# Changes to a minibinder against a RelE/ParE family toxin

The target was a bacterial type II toxin-antitoxin system RelE/ParE family toxin.

Target sequence: MAYRVDISIPALADAEDAYFWVKHHSPTTAGDWYEGLLSAINSLENSPLRCPLAPENADVTLEVRQLLYGKRQQQYRVLFGIEYDDEAGEQIVRVYRIWHSARRKATAEDIKEGHVKQGP

Starting minibinder: MTIEEVVEELARTSRGNRLMLEALLVFPREGEVEPAARVLAQIRRNPYFNAELVEKLRAEFDEWAARERQ

The predicted pose of the binder on its target:
């Protein structure tokens, strides 16, 4: 069963920040790196339950999973959940945040911001 | 319509993964021709994006890509 992947507004901003951070450190490979991130996120269309629960799950009311992308100092955590989309009448994968692996754990507020459906 | 304008309309009217669309705003601005082309190909195969708008996007992208490669 394939899921539609929905990206929150904060996660869109997170992804752009990640691209420019990587570009600053690895300017000639940043494009391919970012495309790889997109592909990793798109893979959540299939078998998103393969990804383990994130540590944040203990402190939030939503079931939060994480997908790791990248290596060493360029490793990022894609924080997502499976939610029911009332408008479409289907379950979807909603990406809440895309944070560098060295960052602190996300709080309920960080995840709640990512839970808001696209725009305003 | 510019690439930007078509992307915004796709974002407003489609259920597709917005990160793919965002890449087509970022990559042209940063001169990332080949990654942009590969993302566009994925968008063209994605059923969640409006096909008519995707074709407009492809046309604008092809014009931009041709200028960048020359």
């Amino acid at each position: 069963m394939a899921y539609r992947v929905d990206i929150s507004i904060p996660a869109l901003a997170d992804a752009e920040d990640a691209y420019f951070w990587v570009k600053h450190h690895s300017p000639t490979t940043a494009g391919d790196w970012y495309e790889g991130l997109l592909s990793a996120i798109n893979s959540l269309e299939n078998s998103p339950l393969r990804c383990p629960l994130a540590p944040e799950n203990a402190d939030v009311t939503l079931e939060v999973r994480q997908l790791l992308y990248g290596k060493r100092q360029q490793q990022y955590r894609v924080l997502f959940g499976i939610e029911y989309d009332d408008e479409a009448g289907e379950q979807i994968v909603r990406v809440y945040r895309i944070w560098h692996s060295a960052r602190r754990k996300a709080t309920a507020e960080d995840i709640k911001e990512g839970h808001v459906k696209q725009g305003p | 319509m510019t690439i930007e304008e078509v992307v915004e309309e796709l974002a407003r009217t489609s259920r597709g993964n917005r990160l793919m669309l965002e890449a087509l705003l970022v990559f042209p601005r940063e001169g990332e021709v080949e990654p942009a082309a590969r993302v566009l190909a994925q968008i063209r195969r994605n059923p969640y994006f409006n096909a008519e708008l995707v074709e407009k996007l492809r046309a604008e992208f092809d014009e931009w890509a041709a200028r960048e490669r020359q």

All structures and effects on binding described here were computed rather than measured, and may be mistaken.

## Mutant 1: L19A

Leu19, in the binder's second helix, lay against the target's Ile7, Leu12, Ala15 and Leu38. With alanine in its place, computed binding went down sharply. Ala19 only grazed Ile7 and Leu12, the binder shifted, and its Asn17 lost a hydrogen bond to the target's Asn42. A methyl group was probably too small to fill this hydrophobic patch, and the starting design was kept.

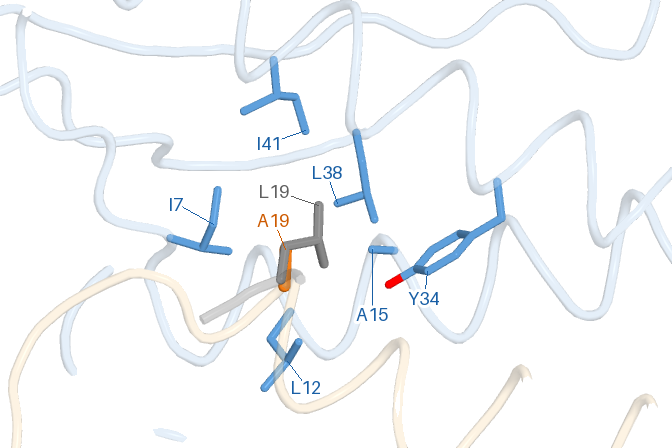
L19A, with the old side chain in gray, the new one in orange and the target's Ile7, Leu12, Ala15, Tyr34, Leu38 and Ile41 in blue. Throughout, dashed lines are the polar contacts of just the one model drawn; the discussion ignores those that don't recur across predictions.

## Mutant 2: A23V

One helical turn along, the binder's Ala23 touched the target's Tyr34. The valine mutant ranked better and became the best design so far. Val23 kept that contact, while the binder's Leu19, Met20 and Glu22 gained contacts with the target's Tyr34, Leu38 and Leu12, respectively. Glu22 also no longer sat near the like-charged Glu16 of the target. The larger side chain may have settled the helix into a snugger fit.

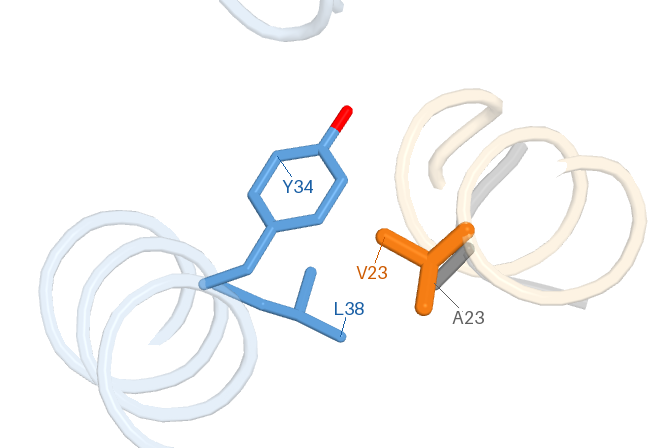
A23V beside the target's Tyr34 and Leu38.

## Mutant 3: M20K

Met20, in the binder's second helix, now rested on the target's Leu38. Changing it to lysine was predicted to impair binding severely, and Met20 stayed. No reliable binding arrangement emerged, perhaps because a charged group is costly to bury against leucine.

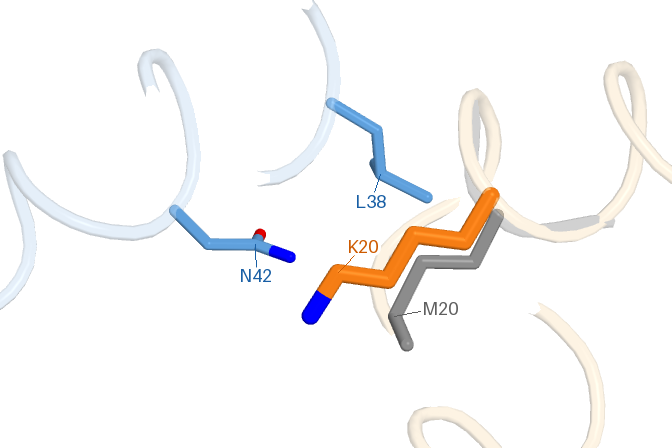
M20K laid onto the earlier design's pose, near the target's Leu38 and Asn42.

## Mutant 4: M20Q

The same methionine, with its contact to the target's Leu38, was next replaced by glutamine. This mutant ranked far below the best design so far and also lacked a dependable pose. Glutamine is neutral and close to methionine in size, so the two results suggested a need for nonpolar character here.

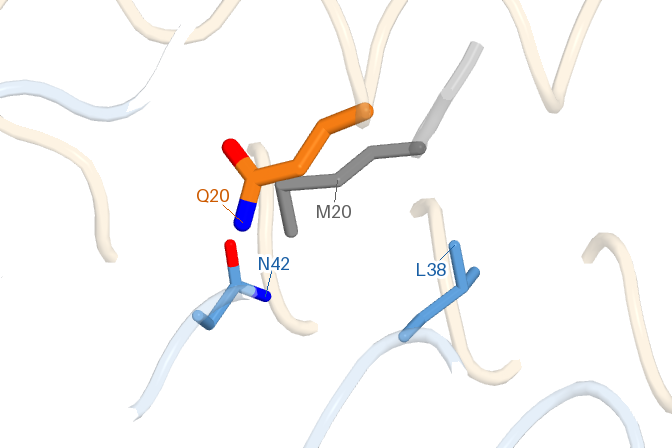
M20Q with the target's Leu38 and Asn42.

## Mutant 5: E22L

The binder's Glu22, which leaned on the target's Leu12 from the second helix, was changed to leucine. Computed binding fell steeply, and the glutamate was retained. The mutant could not be placed on the target with confidence. The contacts did not explain this, since leucine would seem a natural partner for another leucine.

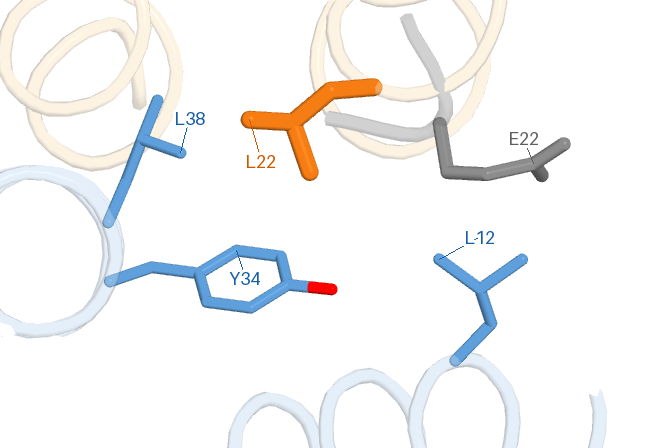
E22L superimposed on the earlier pose, with the target's Leu12, Tyr34 and Leu38.

## Mutant 6: P35Q

Pro35, in the binder's third helix, sat over the target's Gly31. Glutamine there left the ranking about the same, so proline stayed. Gln35 preserved the contact and added a hydrogen bond to the target's Asp32. Such a bond may gain little when water can satisfy both partners equally well.

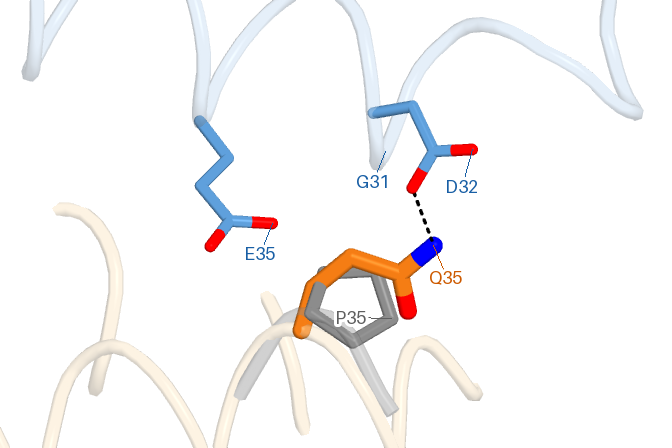
P35Q near the target's Gly31, Asp32 and Glu35.

## Mutant 7: V26T and F27L

Two neighbors in the binder's second helix were changed together. Val26 had touched the target's Glu16 and Tyr19, and Phe27 its Gly31 and Tyr34. The pair was predicted to improve binding, and both changes were carried forward.

Thr26 met the target's Tyr19, Phe20 and Tyr34, while Leu27 lay against Tyr19, Gly31 and Tyr34. The binder's Val23 reached the target's Leu38 and its Gln42 formed a hydrogen bond to Ser39, although its Glu32 lost hydrogen bonds to Tyr19 and the Gly31 backbone. The new pair may have nested better among the target's aromatic rings, but neither change was tested alone.

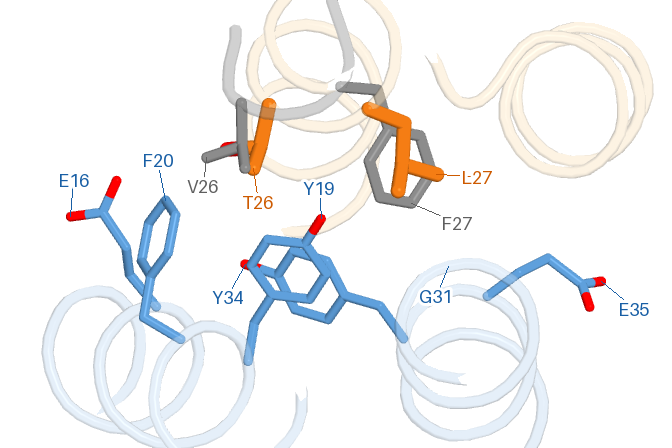
V26T and F27L among the target's Glu16, Tyr19, Phe20, Gly31, Tyr34 and Glu35.

## Mutant 8: E30I

Glu30, further along the binder's second helix, contacted the target's Tyr19 and Phe20 and formed a salt bridge with its Lys23. The isoleucine mutant ranked much worse and was dropped. It yielded no trustworthy pose. Glutamate can rest its carbon chain on aromatic rings while pairing with lysine, and losing that charge pairing was a plausible cause.

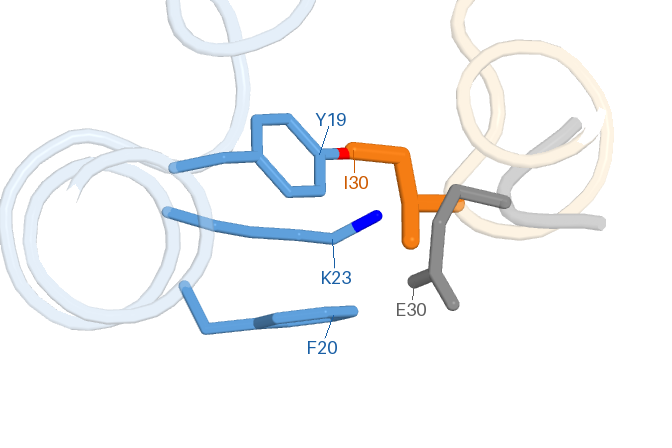
E30I placed on the earlier pose beside the target's Tyr19, Phe20 and Lys23.

## Mutant 9: V23A and Y48R

The binder's Val23, touching the target's Tyr34 and Leu38, was returned to alanine, and its loop residue Tyr48, touching the target's Arg4, became arginine. Computed binding hardly moved, and neither change was adopted.

Ala23 reached only Tyr34, and Arg48 still lay against Arg4. The binder's Thr26 gained a hydrogen bond to the target's Glu16, while its Arg15 lost a backbone hydrogen bond to Arg4. The changes may have offset each other, or valine may have mattered less by this stage.

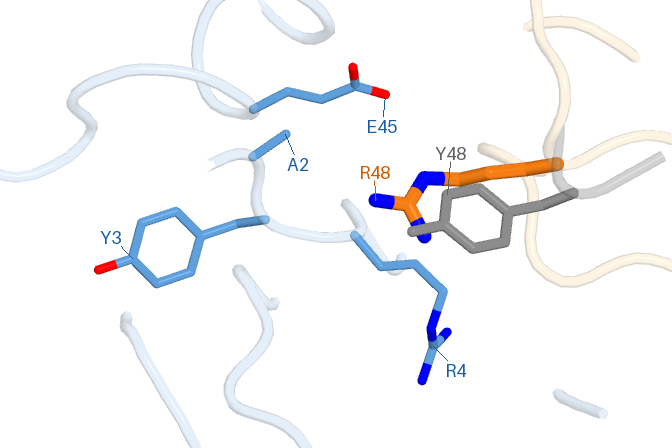
Y48R with the target's Ala2, Tyr3, Arg4 and Glu45.

## Mutant 10: L27N

The binder's Leu27 occupied the space by the target's Tyr19, Gly31 and Tyr34. Asparagine was predicted to impair binding greatly, so leucine remained. The mutant found no convincing position on the target. Both phenylalanine and leucine had been accommodated here, suggesting that this spot between aromatic rings needed a hydrophobic side chain.

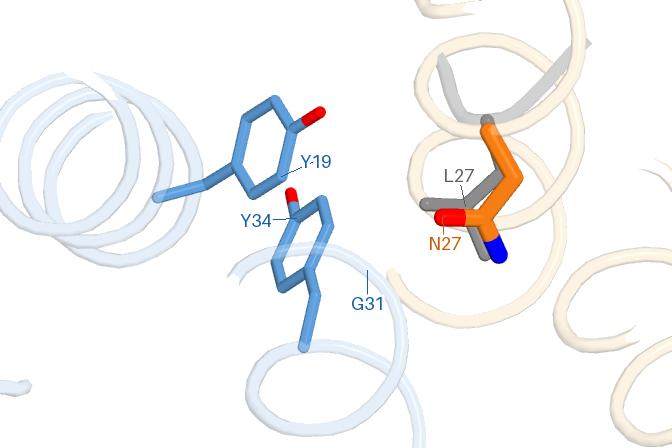
L27N overlaid on the earlier pose, with the target's Tyr19, Gly31 and Tyr34.

## Mutant 11: P28Y

Pro28, in the binder's second helix, had no consistent contact with the target. With tyrosine there, computed binding went up, making this the best design so far. Tyr28 made no lasting contact either, but the binder's Leu19 now reached the target's Ile41, and its Met20 reached Asn42. The effect was presumably indirect: proline disrupts a helix's backbone hydrogen bonding, and replacing it may have let the helix seat more closely.

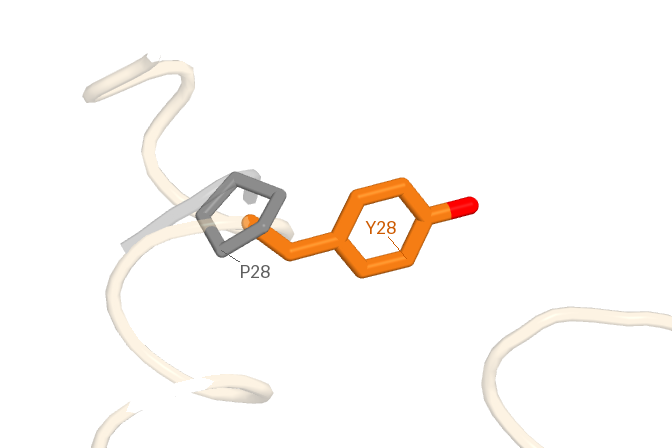
P28Y, with no target residue close enough to be drawn.

## Mutant 12: R15L and R38L

Two binder arginines became leucines. Arg15, in a loop, formed a salt bridge with the target's Glu90 and, despite their like charges, lay against its Arg4 with a backbone hydrogen bond. Arg38, in the third helix, formed salt bridges with the target's Asp32 and Glu35. The double mutant ranked far worse, and both arginines were kept.

Leu15 had no stable contact, and Leu38 of the binder touched the target's Tyr19 instead of the acidic pair. Losing the salt bridges probably mattered, though the cost could not be divided between the two changes.

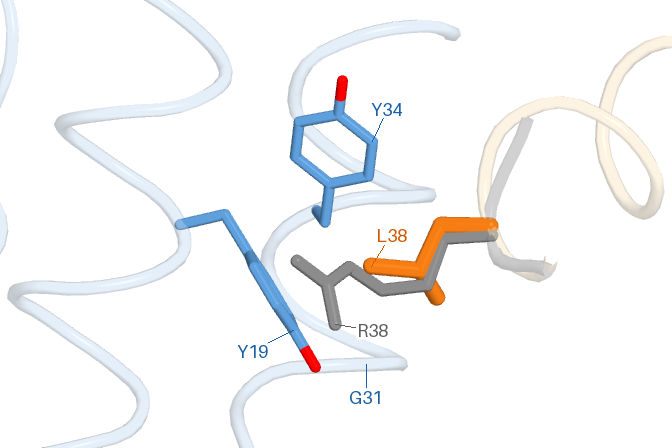
R38L, with the old binder laid onto the new pose, near the target's Tyr19, Gly31 and Tyr34.

## Mutant 13: E32R

The binder's loop residue Glu32 only brushed the target's Tyr19, Lys23, Pro27 and Gly31. Reversing its charge with arginine sent computed binding far down, and the change was discarded. No credible pose was obtained. Repulsion from the target's Lys23 may have contributed, as could disturbance of the binder's loop.

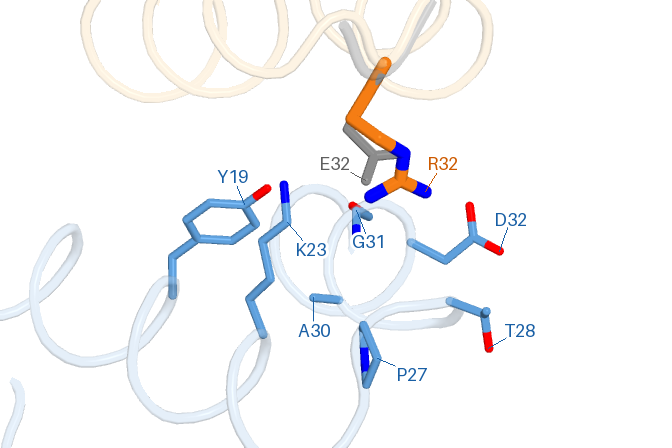
E32R set onto the earlier pose, near the target's Tyr19, Lys23, Pro27, Gly31 and Asp32.

## Mutant 14: P35A

The binder's Pro35, still over the target's Gly31, was changed to alanine. Predicted binding was essentially unchanged, and proline again stayed. Ala35 made the same contact. Along with the glutamine result, this suggested a position tolerant of quite different side chains.

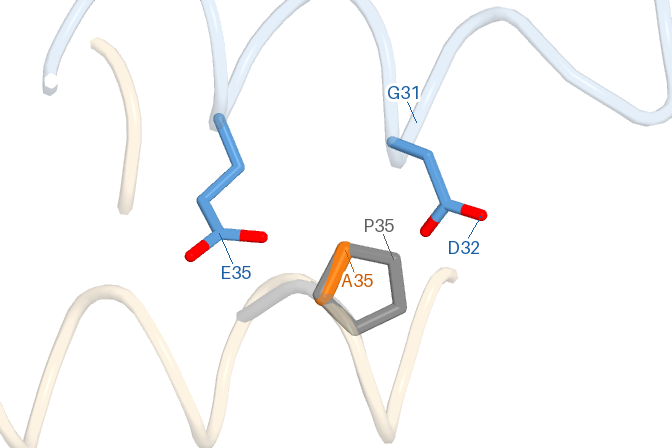
P35A beside the target's Gly31, Asp32 and Glu35.

## Mutant 15: N17W

Asn17, in the loop before the binder's second helix, touched the target's Val5 and hydrogen-bonded to its Asn42. Tryptophan was predicted to impair binding and was not kept. Trp17 rested on Asn42 without the hydrogen bond. The binder's Met20 lost contact with Asn42, and its Arg15 lost the backbone bond to the target's Arg4, although its Glu32 regained a bond to Tyr19. The bulky ring probably nudged the loop out of place.

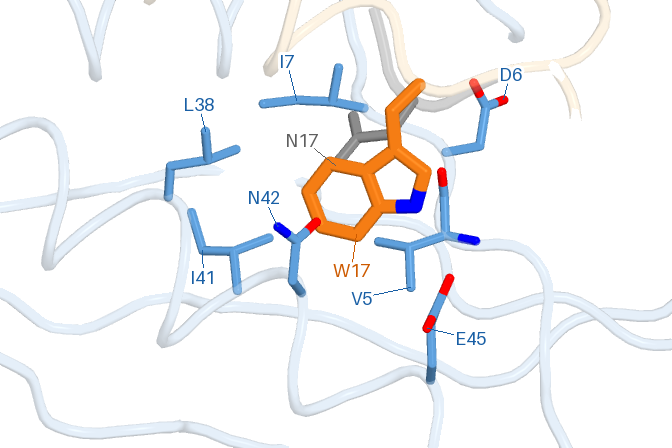
N17W with the target's Val5, Ile7, Leu38, Ile41 and Asn42.

## Mutant 16: V23K

Lysine replaced the binder's Val23, which sat against the target's Tyr34 and Leu38. The mutant ranked well below the best design so far, a large drop that left valine in place. Its pose was unresolved. Alanine and valine had both fitted, so a long, charged side chain was probably unsuited to this hydrophobic site.

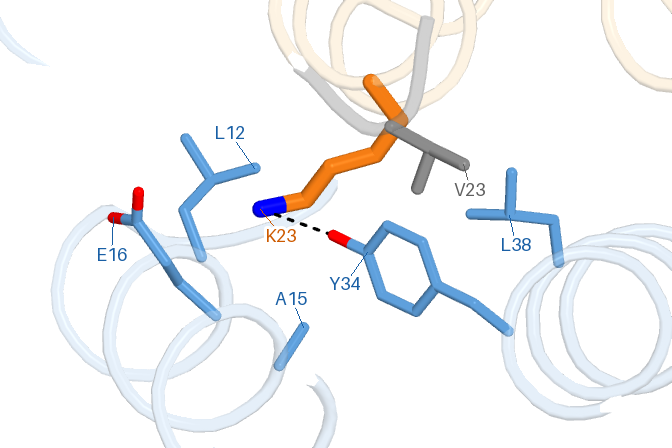
V23K mapped onto the earlier pose, among the target's Leu12, Ala15, Glu16, Tyr34 and Leu38.

## Mutant 17: E22D

The binder's Glu22, against the target's Leu12, was shortened to aspartate. Computed binding went down heavily, and glutamate stayed. Asp22 still touched Leu12; elsewhere, the binder's Asn17 lost the target's Val5 and its Glu32 gained a salt bridge with Lys23. These small shifts did not account for the drop. Aspartate's weaker helix preference might have contributed, but would not explain the earlier leucine result.

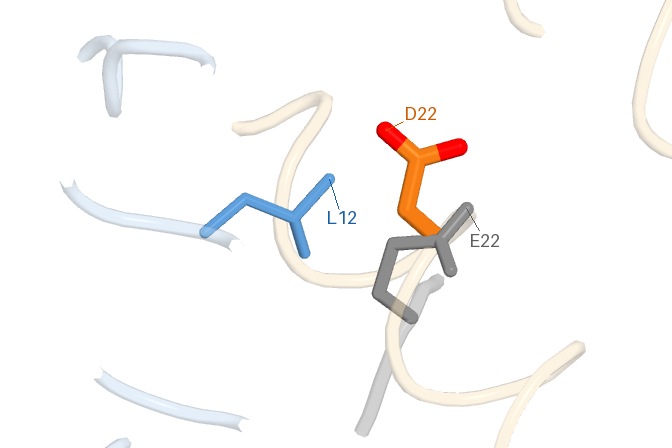
E22D next to the target's Leu12.

## The final design

The best design overall was mutant 11, carrying A23V, V26T, F27L and P28Y. It ranked far better than the start, and its interface was predicted with confidence.

Final sequence: MTIEEVVEELARTSRGNRLMLEVLLTLYREGEVEPAARVLAQIRRNPYFNAELVEKLRAEFDEWAARERQ

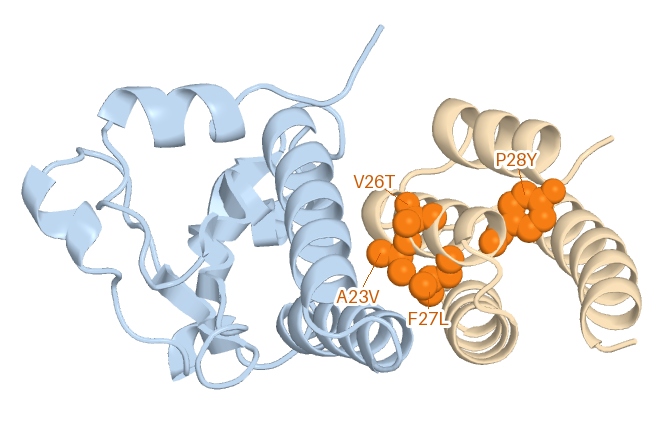
The final complex, with the target in pale blue, the binder in pale orange and the side chains that differ from the start as orange spheres.

## What the predictions favored

The predictions favored a hydrophobic face on the binder's second helix. Leu19 covered the target's Ile7, Leu12, Leu38 and Ile41, Met20 and Val23 met its Leu38, and Thr26 and Leu27 fitted against its Tyr19 and Tyr34. Position 19 needed bulk, positions 20 and 27 nonpolar side chains, and position 23 a small nonpolar one. Tyrosine was preferred to proline at position 28, away from the target.

Around this core, the predictions favored polar partners: the binder's Asn17 for the target's Asn42, Glu30 for its Lys23, and Arg15 and Arg38, tested only together, for its Glu90 and its Asp32 and Glu35. Glutamate was also preferred at binder positions 22 and 32, while position 35 was permissive. The changes to avoid were shrinking Leu19, putting lysine or an amide at the nonpolar positions 20, 23 and 27, crowding position 17, reversing the charge at 32, and trading the surrounding charged residues for hydrophobic ones.